# Side-chain changes in a nanobody against an Aspergillus N-acetyltransferase domain-containing protein

The target was an N-acetyltransferase domain-containing protein from Aspergillus, possibly a single domain of it.

Target sequence: MGFEIKPAAPGDGAELADVFLESFSDEFNQKLWPRTPDVRSFWAEKFNASIEQRGATSFIVKIEALNSESQPVIAAFAKWKLYSGDARPEEQETKDMTAWPESCDADLCDRFFGRLEKERVNAMGNRPHYYLDMLGTRPEFNGRGLASKLLQWGLSRADEKKVMTFLVSTPQGKRLYERYGFETLAENEAVPGYSMASMVRPAPV

Starting nanobody, numbered sequentially along the chain: QVQLQESGGGLVQAGGSLRLSCAASGSGGIFNRMGWYRQAPGKQREFVAISLGGNILDAGSVKGRFTISRDNAKNTVYLQMNSLEPEDTAVYYCNVFENGKRYWGQGTQVTVSA

Backbone model:
């Protein structure tokens, strides 16, 4: 039954979208990502594009397991990015975002992701760092250490390169990150009642 | 039982400088995690500059004008603030993390007049 970490494979995008939407299922995340076919398709396409276009600085890793019906599924995944400290990161991020799904509140989505990027740039500047973009576990696989394994996958790489790690935590994830040495830099409400924490983990000296 | 004492705040004209100090007592150890945060009226607290196990990180919002340093012999951390702007007006807090707990000082007011 070992939980092996593997790169996401071509075609995994739809299942990754399912894991993402199941993992982030609180009231705020359901408002941000309505549970509609167009939101699922949007995330499936974004994950597939990431898998096909990014290999040196963007990494999607997964853990597969058997579900309660004995079928193999993606149980958990993480999306990691490596910022190399290049003073010109806009070349990696210049492609305009596609329109948000029709069922989404586009203004809310723009403010949410705009804030995430501002917080990362404020904390890290041009410093090389790993960024944990997403960490999701299907609820039926909670409590088995899958999130910890996927987190450690990126943290071991940050340690090898002697760089810091940055993330913005949901309220539910904060305790996990604190156990792995992350320090809260700021807390900000994404919406009233939903506080998110910008966090950093030091590099080894 | 850690106690933190900030000092060095005050009123300064734009373009001026201040040096904040934070002396820690109630523990005999050197703190590996310490730093400066600030809170302006009506805003949430944000980090300014921190030292994490020898890693030094300063917020982009201070535009490289602030420098954190420490004197391990005195168990004291400093914040040198140069080229102060009215937007830097806030209560500045020192904190440390020790034995699973985070400790905050009472804060020192910095006011920058135009």
């Amino acid at each position: 039954m070992g939980f092996e970490i593997k790169p996401a494979a071509p075609g995994d995008g739809a299942e990754l979208a399912d894991v993402f939407l199941e993992s982030f299922s609180d009231e705020f995340n359901q408002k941000l990502w309505p549970r509609t076919p167009d939101v699922r398709s949007f995330w499936a396409e974004k994950f597939n594009a990431s898998i096909e276009q990014r290999g040196a600085t963007s990494f999607i890793v997964k853990i597969e397991a058997l579900n309660s019906e004995s079928q193999p599924v993606i149980a958990a995944f993480a999306k990691w990015k490596l910022y190399s400290g290049d003073a010109r990161p806009e070349e990696q991020e210049t492609k305009d975002m596609t329109a948000w799904p029709e069922s989404c509140d586009a203004d809310l989505c723009d403010r949410f992701f705009g804030r995430l990027e501002k917080e990362r740039v404020n904390a890290m500047g041009n410093r090389p760092h790993y960024y944990l973009d997403m960490l999701g576990t299907r609820p039926e696989f909670n409590g088995r250490g899958l999130a910890s394994k996927l987190l450690q996958w990126g943290l071991s790489r940050a340690d090898e390169k002697k760089v810091m790690t940055f993330l913005v935590s949901t309220p539910q994830g904060k305790r996990l990150y604190e156990r792995y040495g992350f320090e809260t830099l700021a807390e900000n409400e994404a919406v009233p009642g939903y506080s998110m924490a910008s966090m950093v983990r030091p590099a080894p000296v | 039982q850690v106690q933190l004492q900030e000092s060095g705040g005050g009123l300064v004209q734009a373009g001026g400088s201040l040096r904040l100090s934070c002396a820690a007592s109630g523990s005999g150890g050197i703190f590996n995690r310490m730093g400066w945060y600030r809170q302006a009226p009506g805003k949430q607290r944000e980090f300014v500059a921190i030292s994490l196990g020898g890693n030094i990180l300063d917020a982009g919002s201070v535009k490289g004008r602030f420098t954190i340093s420490r004197d391990n012999a005195k168990n004291t951390v400093y914040l040198q603030m140069n080229s102060l702007e009215p937007e830097d007006t806030a209560v500045y807090y020192c904190n440390v993390f020790e034995n699973g707990k985070r400790y905050w000082g009472q804060g020192t007011q910095v006011t920058v007049s135009a």

All structures and binding outcomes described here came from computed predictions, not from measurements.

## 1. Candidate p.Ile56Leu

Changed by p.Ile56Leu, the binder was predicted to bind less strongly than the starting design. Its Ile56, in CDR2, had only grazed target Arg127 and Met164, and leucine grazed Arg127 alone. So small a difference hardly explained the result. The two side chains are isomers, so their branching may have mattered to the shape of the loop. The change was dropped.

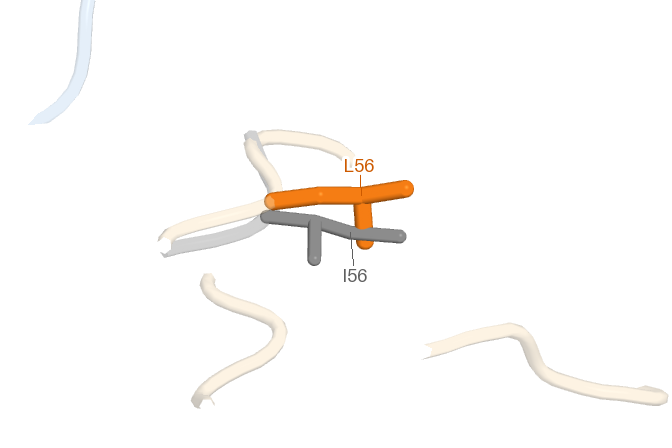
The p.Ile56Leu site, with the old side chain gray and the new one orange; target residues, blue in other close-ups, are too distant to be drawn. In every panel, a dashed line is a polar contact in that particular model; the text counts only contacts that most of the models share.

## 2. Candidate p.Ile50Pro

When p.Ile50Pro was applied, predicted binding weakened greatly. Ile50 of the binder's CDR2 had lightly touched target Leu185 and Val200, but the proline variant could not be placed reliably on the target. Proline restricts the backbone and lacks an amide hydrogen, so it may have distorted CDR2 as well as removing an extended hydrophobic side chain. Isoleucine was retained.

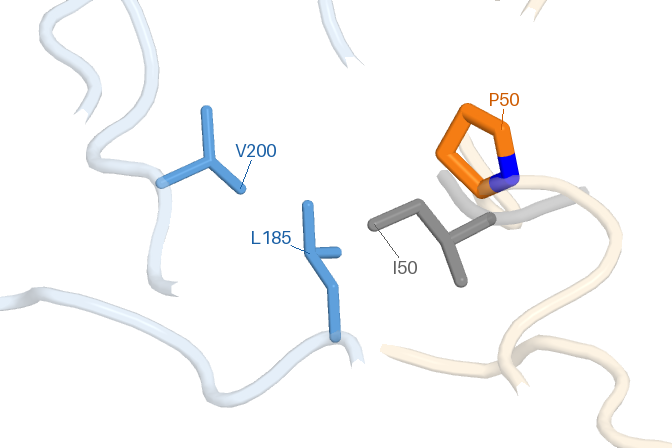
The p.Ile50Pro variant laid onto the earlier design's pose, with target Leu185 and Val200.

## 3. Candidate p.Asp58Ile

In the predictions, p.Asp58Ile came out behind the starting design. The binder's Asp58, in CDR2, had formed a salt bridge with target Arg127, whereas isoleucine merely brushed target Asn122. The backbone hydrogen bond between binder Phe47 and target Leu185 also disappeared. A hydrocarbon side chain cannot pair with arginine's positive charge, which probably accounted for much of the setback. Aspartate stayed.

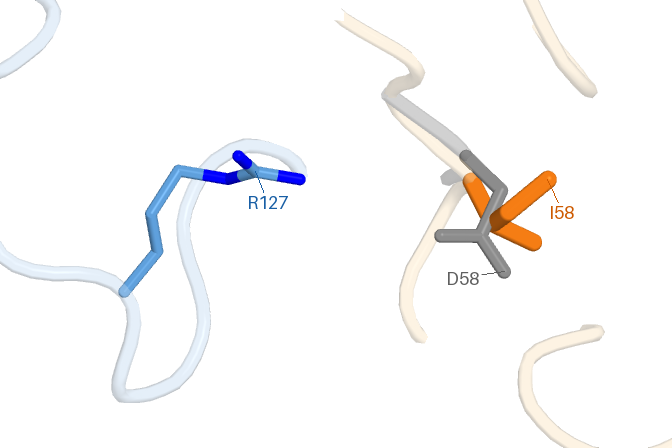
Close-up of p.Asp58Ile with target Arg127.

## 4. Candidate p.Gly53Trp

With p.Gly53Trp, the binder was expected to bind far less strongly. Gly53 of its CDR2 had made only glancing contact with target Val205, and the tryptophan variant had no dependable modelled position on the target. The broad, rigid indole ring may have been too bulky for this site, although no contacts were available to confirm that. The change was discarded.

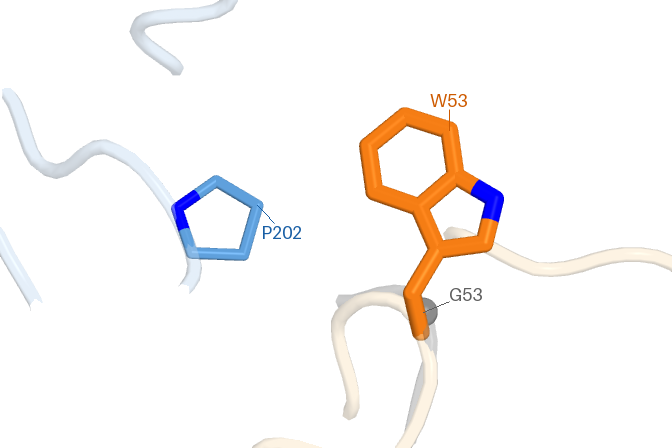
Close-up of p.Gly53Trp with target Pro202.

## 5. Candidate p.Gly53Lys

When p.Gly53Lys was applied, predicted binding strengthened. Where glycine had grazed target Val205, lysine rested against target Pro202, and binder Ile50 settled against target Leu185. In exchange, binder Arg33 lost its hydrogen bond to the backbone of target Gly181, and binder Leu57 eased away from Leu185. Lysine formed no salt bridge, so its slender, flexible hydrocarbon stem probably supplied a fit that tryptophan could not. This candidate became the best design so far.

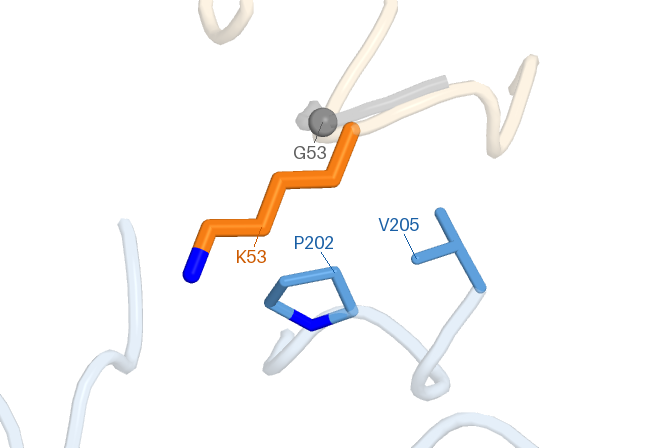
Close-up of p.Gly53Lys with target Pro202 and Val205.

## 6. Candidate p.Ile56Val

The change p.Ile56Val fell far behind the best design so far in predicted binding. In that design, the backbone of binder Ile56 hydrogen-bonded to target Arg127; with valine, no reliable complex emerged. Valine keeps isoleucine's branch near the backbone but is one carbon shorter. Together with the leucine result, this suggested that both size and shape mattered, and the change was not kept.

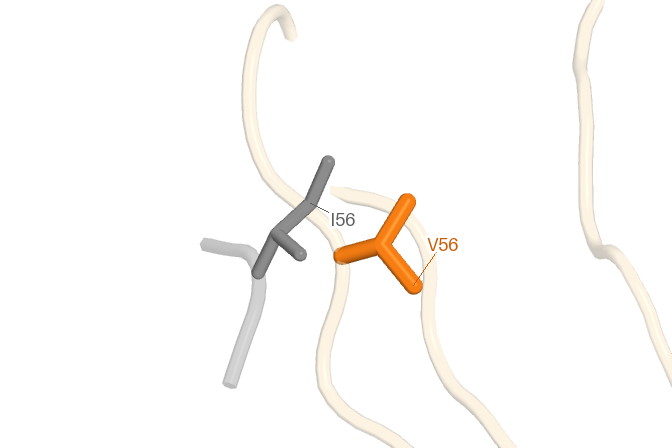
The p.Ile56Val site, with no target residue close enough to be drawn.

## 7. Candidate p.Ile56Thr

Carrying p.Ile56Thr, the binder was predicted to bind much less strongly. Its position on the target became uncertain, so the backbone hydrogen bond from residue 56 to target Arg127 could no longer be established. Threonine resembles valine in shape but carries a hydroxyl group. Since valine had also fared badly, polarity alone was an unlikely explanation. Isoleucine remained.

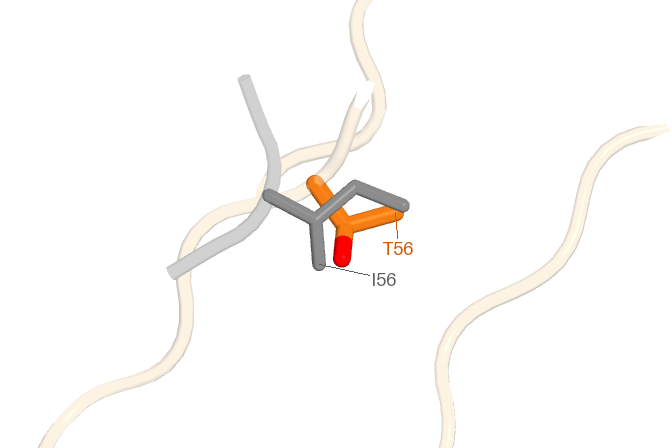
The p.Ile56Thr variant laid onto the earlier design's pose, with no target residue near enough to be drawn.

## 8. Candidate p.Phe97Asn

Once p.Phe97Asn was introduced, modelled binding strengthened. Phe97, in the binder's CDR3, had made no consistent target contact, whereas asparagine hydrogen-bonded to target Glu183. Binder Arg33 and Tyr37 gained hydrogen bonds to the backbones of target Thr184 and Leu185, respectively. Meanwhile, binder Phe47 lost its backbone bond to Leu185, and binder Arg102 lost its salt bridge with Glu183.

An amide can donate a hydrogen bond to a carboxylate, which a phenyl ring cannot, and this probably suited the exposed target strand. The change was carried forward with Lys53.

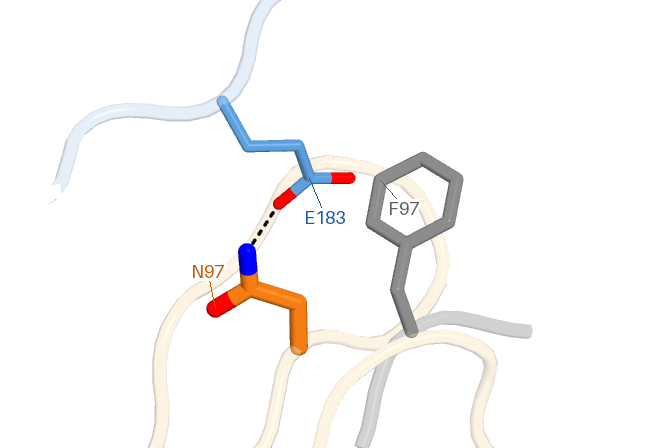
Close-up of p.Phe97Asn with target Glu183.

## 9. Candidate p.Ile56Gly

When evaluated, p.Ile56Gly was predicted to lie far behind the best design so far. The backbone of binder Ile56 had bonded to target Arg127, but the glycine variant yielded no trustworthy pose. Glycine removes the side chain and frees the backbone. Taken with leucine, valine and threonine, this suggested that isoleucine helped hold CDR2 in shape despite having little direct side-chain contact. The change was dropped.

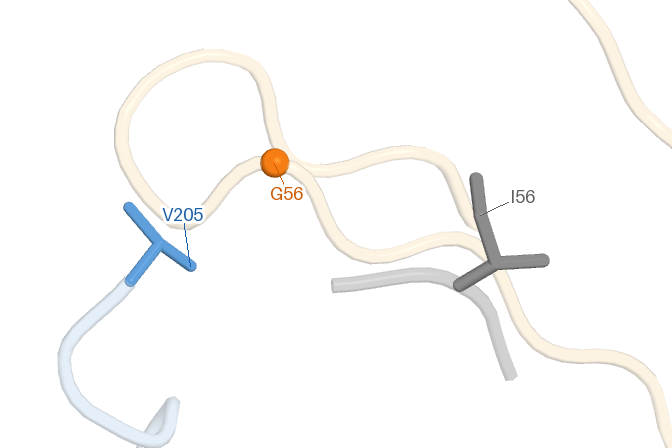
The p.Ile56Gly variant laid onto the earlier design's pose, with target Val205.

## 10. Candidate p.Arg33Ser

Changed by p.Arg33Ser, the binder was predicted to bind more strongly. Arg33, in its CDR1, had formed a salt bridge with target Glu183 and a hydrogen bond to the backbone of target Thr184. Serine replaced these with a hydrogen bond to Glu183, and binder Asn97 now nestled against that glutamate. The smaller donor may have relieved crowding enough to outweigh the lost charge pairing. This candidate became the best design so far.

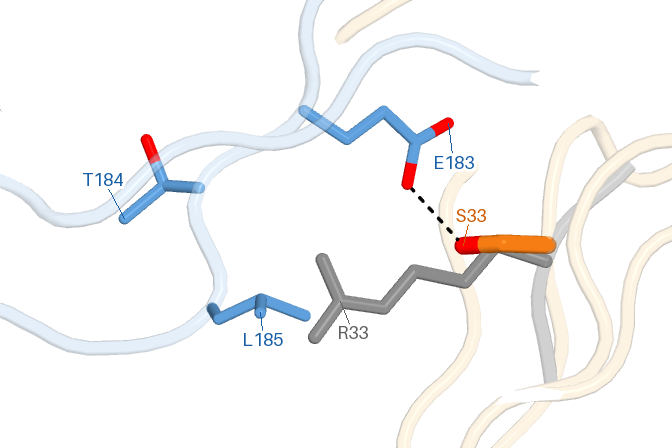
Close-up of p.Arg33Ser with target Glu183, Thr184 and Leu185.

## 11. Candidate p.Gly100Leu

When p.Gly100Leu was applied, predicted binding remained about the same. Gly100 of the binder's CDR3 had no lasting contact with the target, and leucine only skimmed target Glu178. A hydrophobic side chain has little to gain from a passing encounter with a charged one, and the position appeared to be peripheral. Glycine was retained.

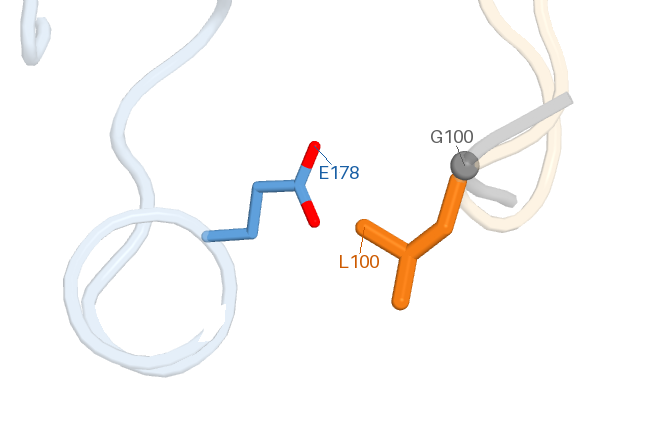
Close-up of p.Gly100Leu with target Glu178.

## 12. Candidate p.Ile50Thr

In the computed comparison, p.Ile50Thr came out behind the best design so far. Binder Ile50 had by then been resting against target Leu185, which threonine scarcely reached. The backbone of binder Ser61 also lost its hydrogen bond to target Asn122. The shorter, more polar residue probably covered Leu185 less well. Like proline, it pointed to a need for a full-sized aliphatic side chain, and it was not kept.

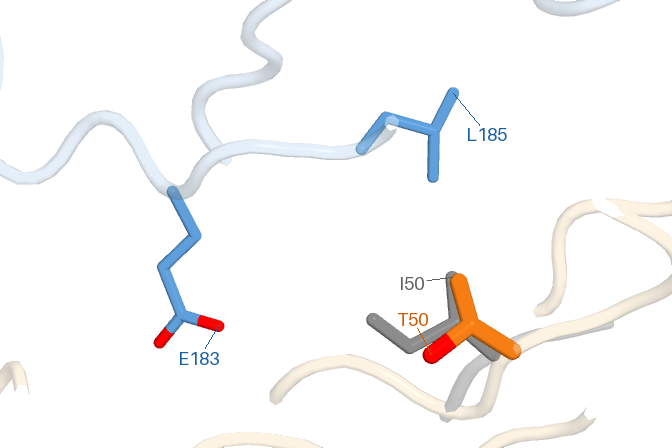
Close-up of p.Ile50Thr with target Glu183 and Leu185.

## 13. Candidate p.Asn55Asp

With p.Asn55Asp, the binder was expected to bind far less strongly. Asn55 of its CDR2 had fitted against target Met164, Pro202 and Ala203 and hydrogen-bonded to the Ala203 backbone. Aspartate kept only the Met164 contact and formed a salt bridge with target Arg127, while binder Asp58 lost its own. Binder Leu52 also left target Glu183.

New contacts, from binder Tyr37 to the backbone of target Thr184 and from binder Leu57 to target Met124, did not compensate. The neutral amide probably anchored CDR2 in a way that the similarly sized carboxylate could not. Asparagine stayed.

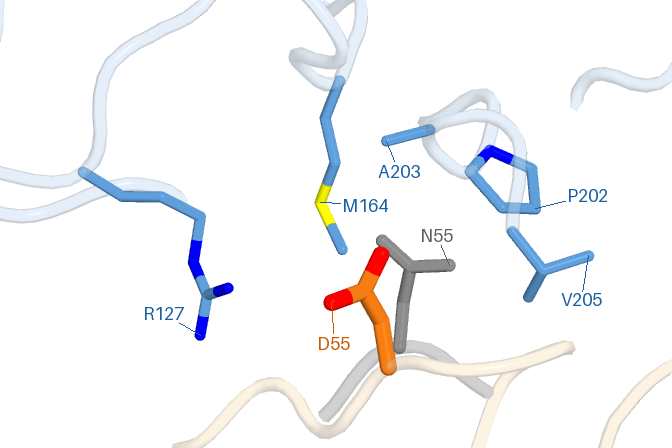
Close-up of p.Asn55Asp with target Arg127, Met164, Pro202, Ala203 and Val205.

## 14. Candidate p.Ala59Val

When p.Ala59Val was introduced, modelled binding weakened sharply. Alanine and valine at this CDR2 position both just brushed target Asn122, so the differences lay elsewhere. The backbones of binder Gly60 and Ser61 lost hydrogen bonding to Asn122, and binder Ile50 no longer lay snugly against target Leu185. Valine's extra bulk may have displaced the neighbouring backbone from the target helix bearing Asn122. The change was discarded.

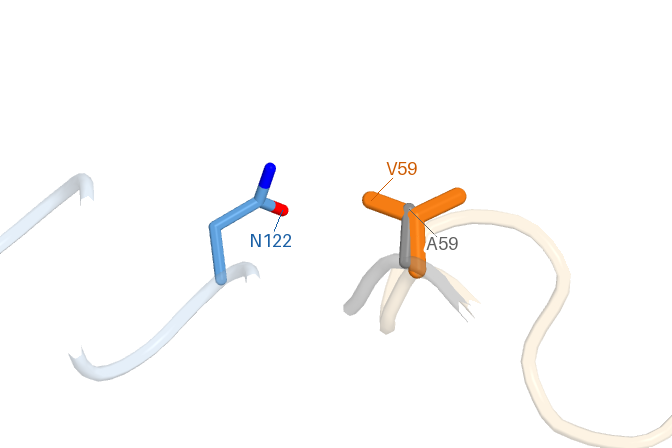
Close-up of p.Ala59Val with target Asn122.

## 15. Candidate p.Asn32Arg

The predictions placed p.Asn32Arg roughly level with the best design so far. Asn32 of the binder's CDR1 had made slight contact with target Glu183, and arginine formed a salt bridge with it. That glutamate already had partners in binder Ser33 and Asn97, so further attraction may only have offset the cost of immobilizing and desolvating a long, charged side chain. The change was not adopted.

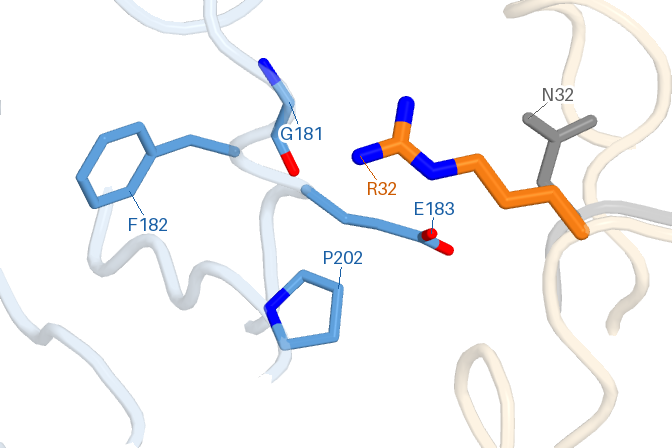
Close-up of p.Asn32Arg with target Gly181, Phe182, Glu183 and Pro202.

## 16. Candidate p.Asp58Trp

Bearing p.Asp58Trp, the binder was predicted to bind less strongly. Its salt bridge with target Arg127 gave way to faint contacts with target Asn122 and Ala123, and the backbone of binder Ser61 lost its bond to Asn122. Tryptophan can stack against arginine, but no such contact appeared. As with isoleucine, the missing negative charge was the likely cause, and aspartate was retained.

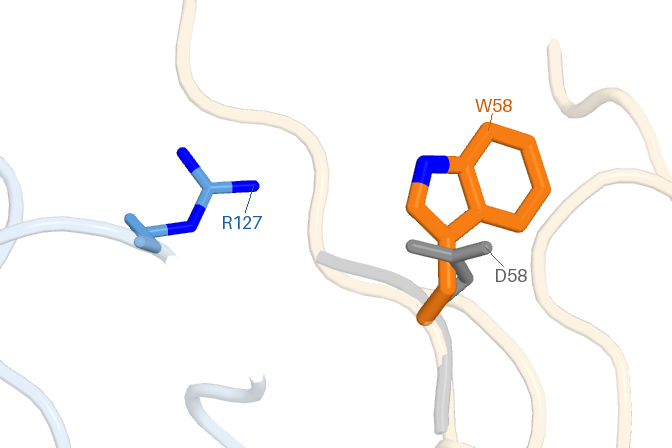
Close-up of p.Asp58Trp with target Arg127.

## 17. Candidate p.Asn55Arg

When p.Asn55Arg was applied, predicted binding weakened greatly. Arginine gave up asparagine's contacts with target Met164, Pro202 and Ala203, instead hydrogen-bonding to the backbone of target Pro204 and lying against Val205. Binder Leu57 gained contact with target Met124. The long side chain apparently overshot the niche that asparagine had filled. With both charges faring badly, the site seemed to favor a compact, neutral amide, and the change was dropped.

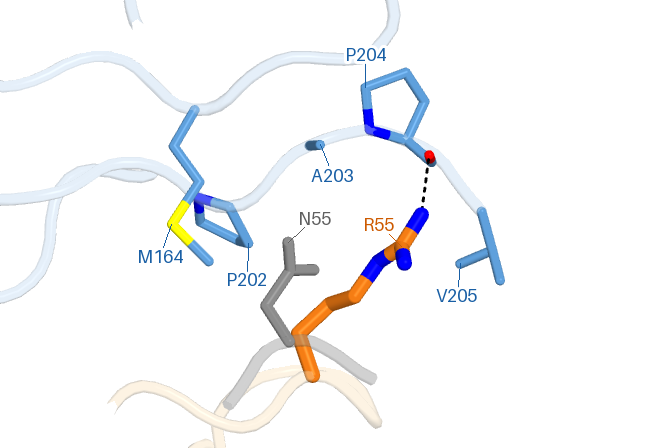
Close-up of p.Asn55Arg with target Met164, Pro202, Ala203, Pro204 and Val205.

## 18. Candidate p.Leu52Phe

In the modelled comparison, p.Leu52Phe came out about even with the best design so far. Leu52 of the binder's CDR2 had leaned against target Glu183 and Pro202. Phenylalanine kept Pro202 and exchanged Glu183 for target Met164 and Val200, while binder Leu57 lost its close contact with target Leu185. The ring suited this nonpolar patch, but the gains and losses appeared to cancel. Leucine stayed.

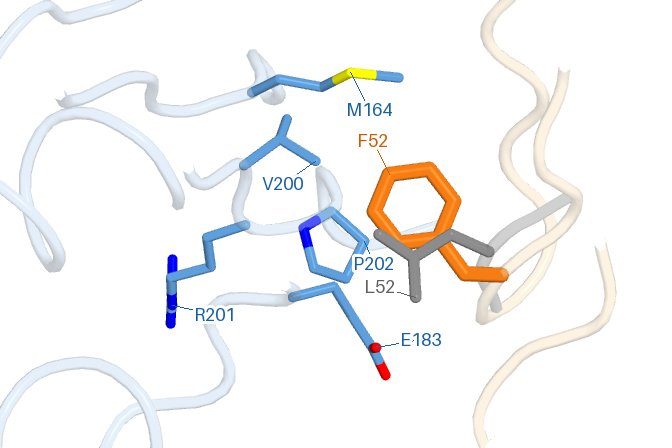
Close-up of p.Leu52Phe with target Met164, Glu183, Val200, Arg201 and Pro202.

## The resulting design

The best design overall carried p.Gly53Lys, p.Phe97Asn and p.Arg33Ser. It was predicted to bind far more strongly than the starting nanobody, with a confidently modelled interface.

Final sequence: QVQLQESGGGLVQAGGSLRLSCAASGSGGIFNSMGWYRQAPGKQREFVAISLKGNILDAGSVKGRFTISRDNAKNTVYLQMNSLEPEDTAVYYCNVNENGKRYWGQGTQVTVSA

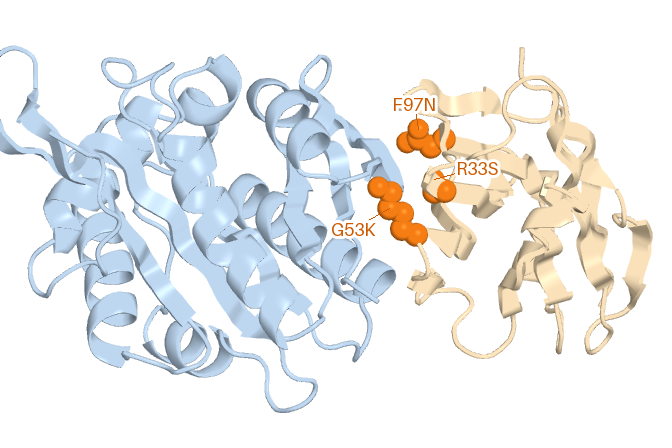
The whole final complex, with the target pale blue, the binder pale orange and the side chains that differ from the start as orange spheres.

## What the predictions favored against this target

Along the target strand from Glu183 to Leu185, the predictions favored small, neutral hydrogen-bond donors. Binder Ser33 and Asn97 engaged Glu183, while Tyr37 and Arg102 bonded to the strand's backbone. A salt bridge to Glu183 from position 32 brought no clear predicted gain.

The target's nonpolar surface of Met164, Leu185, Val200 and Pro202 was covered by binder Tyr37, Phe47, Ile50, Leu52 and Leu57, with Lys53 against Pro202. The predictions preferred isoleucine at position 50, accepted leucine or phenylalanine at 52, and favored a long, flexible side chain at 53.

The remaining preferences were narrow: asparagine at binder position 55 for the target's Ala203 backbone, isoleucine at 56, and a negative charge at 58 for target Arg127. A small residue at 59 appeared to let the backbones of binder Gly60 and Ser61 meet target Asn122.

The predictions argued against proline or threonine at binder position 50, tryptophan at 53, either charge at 55, even conservative replacements at 56, hydrophobic residues at 58 and added bulk at 59.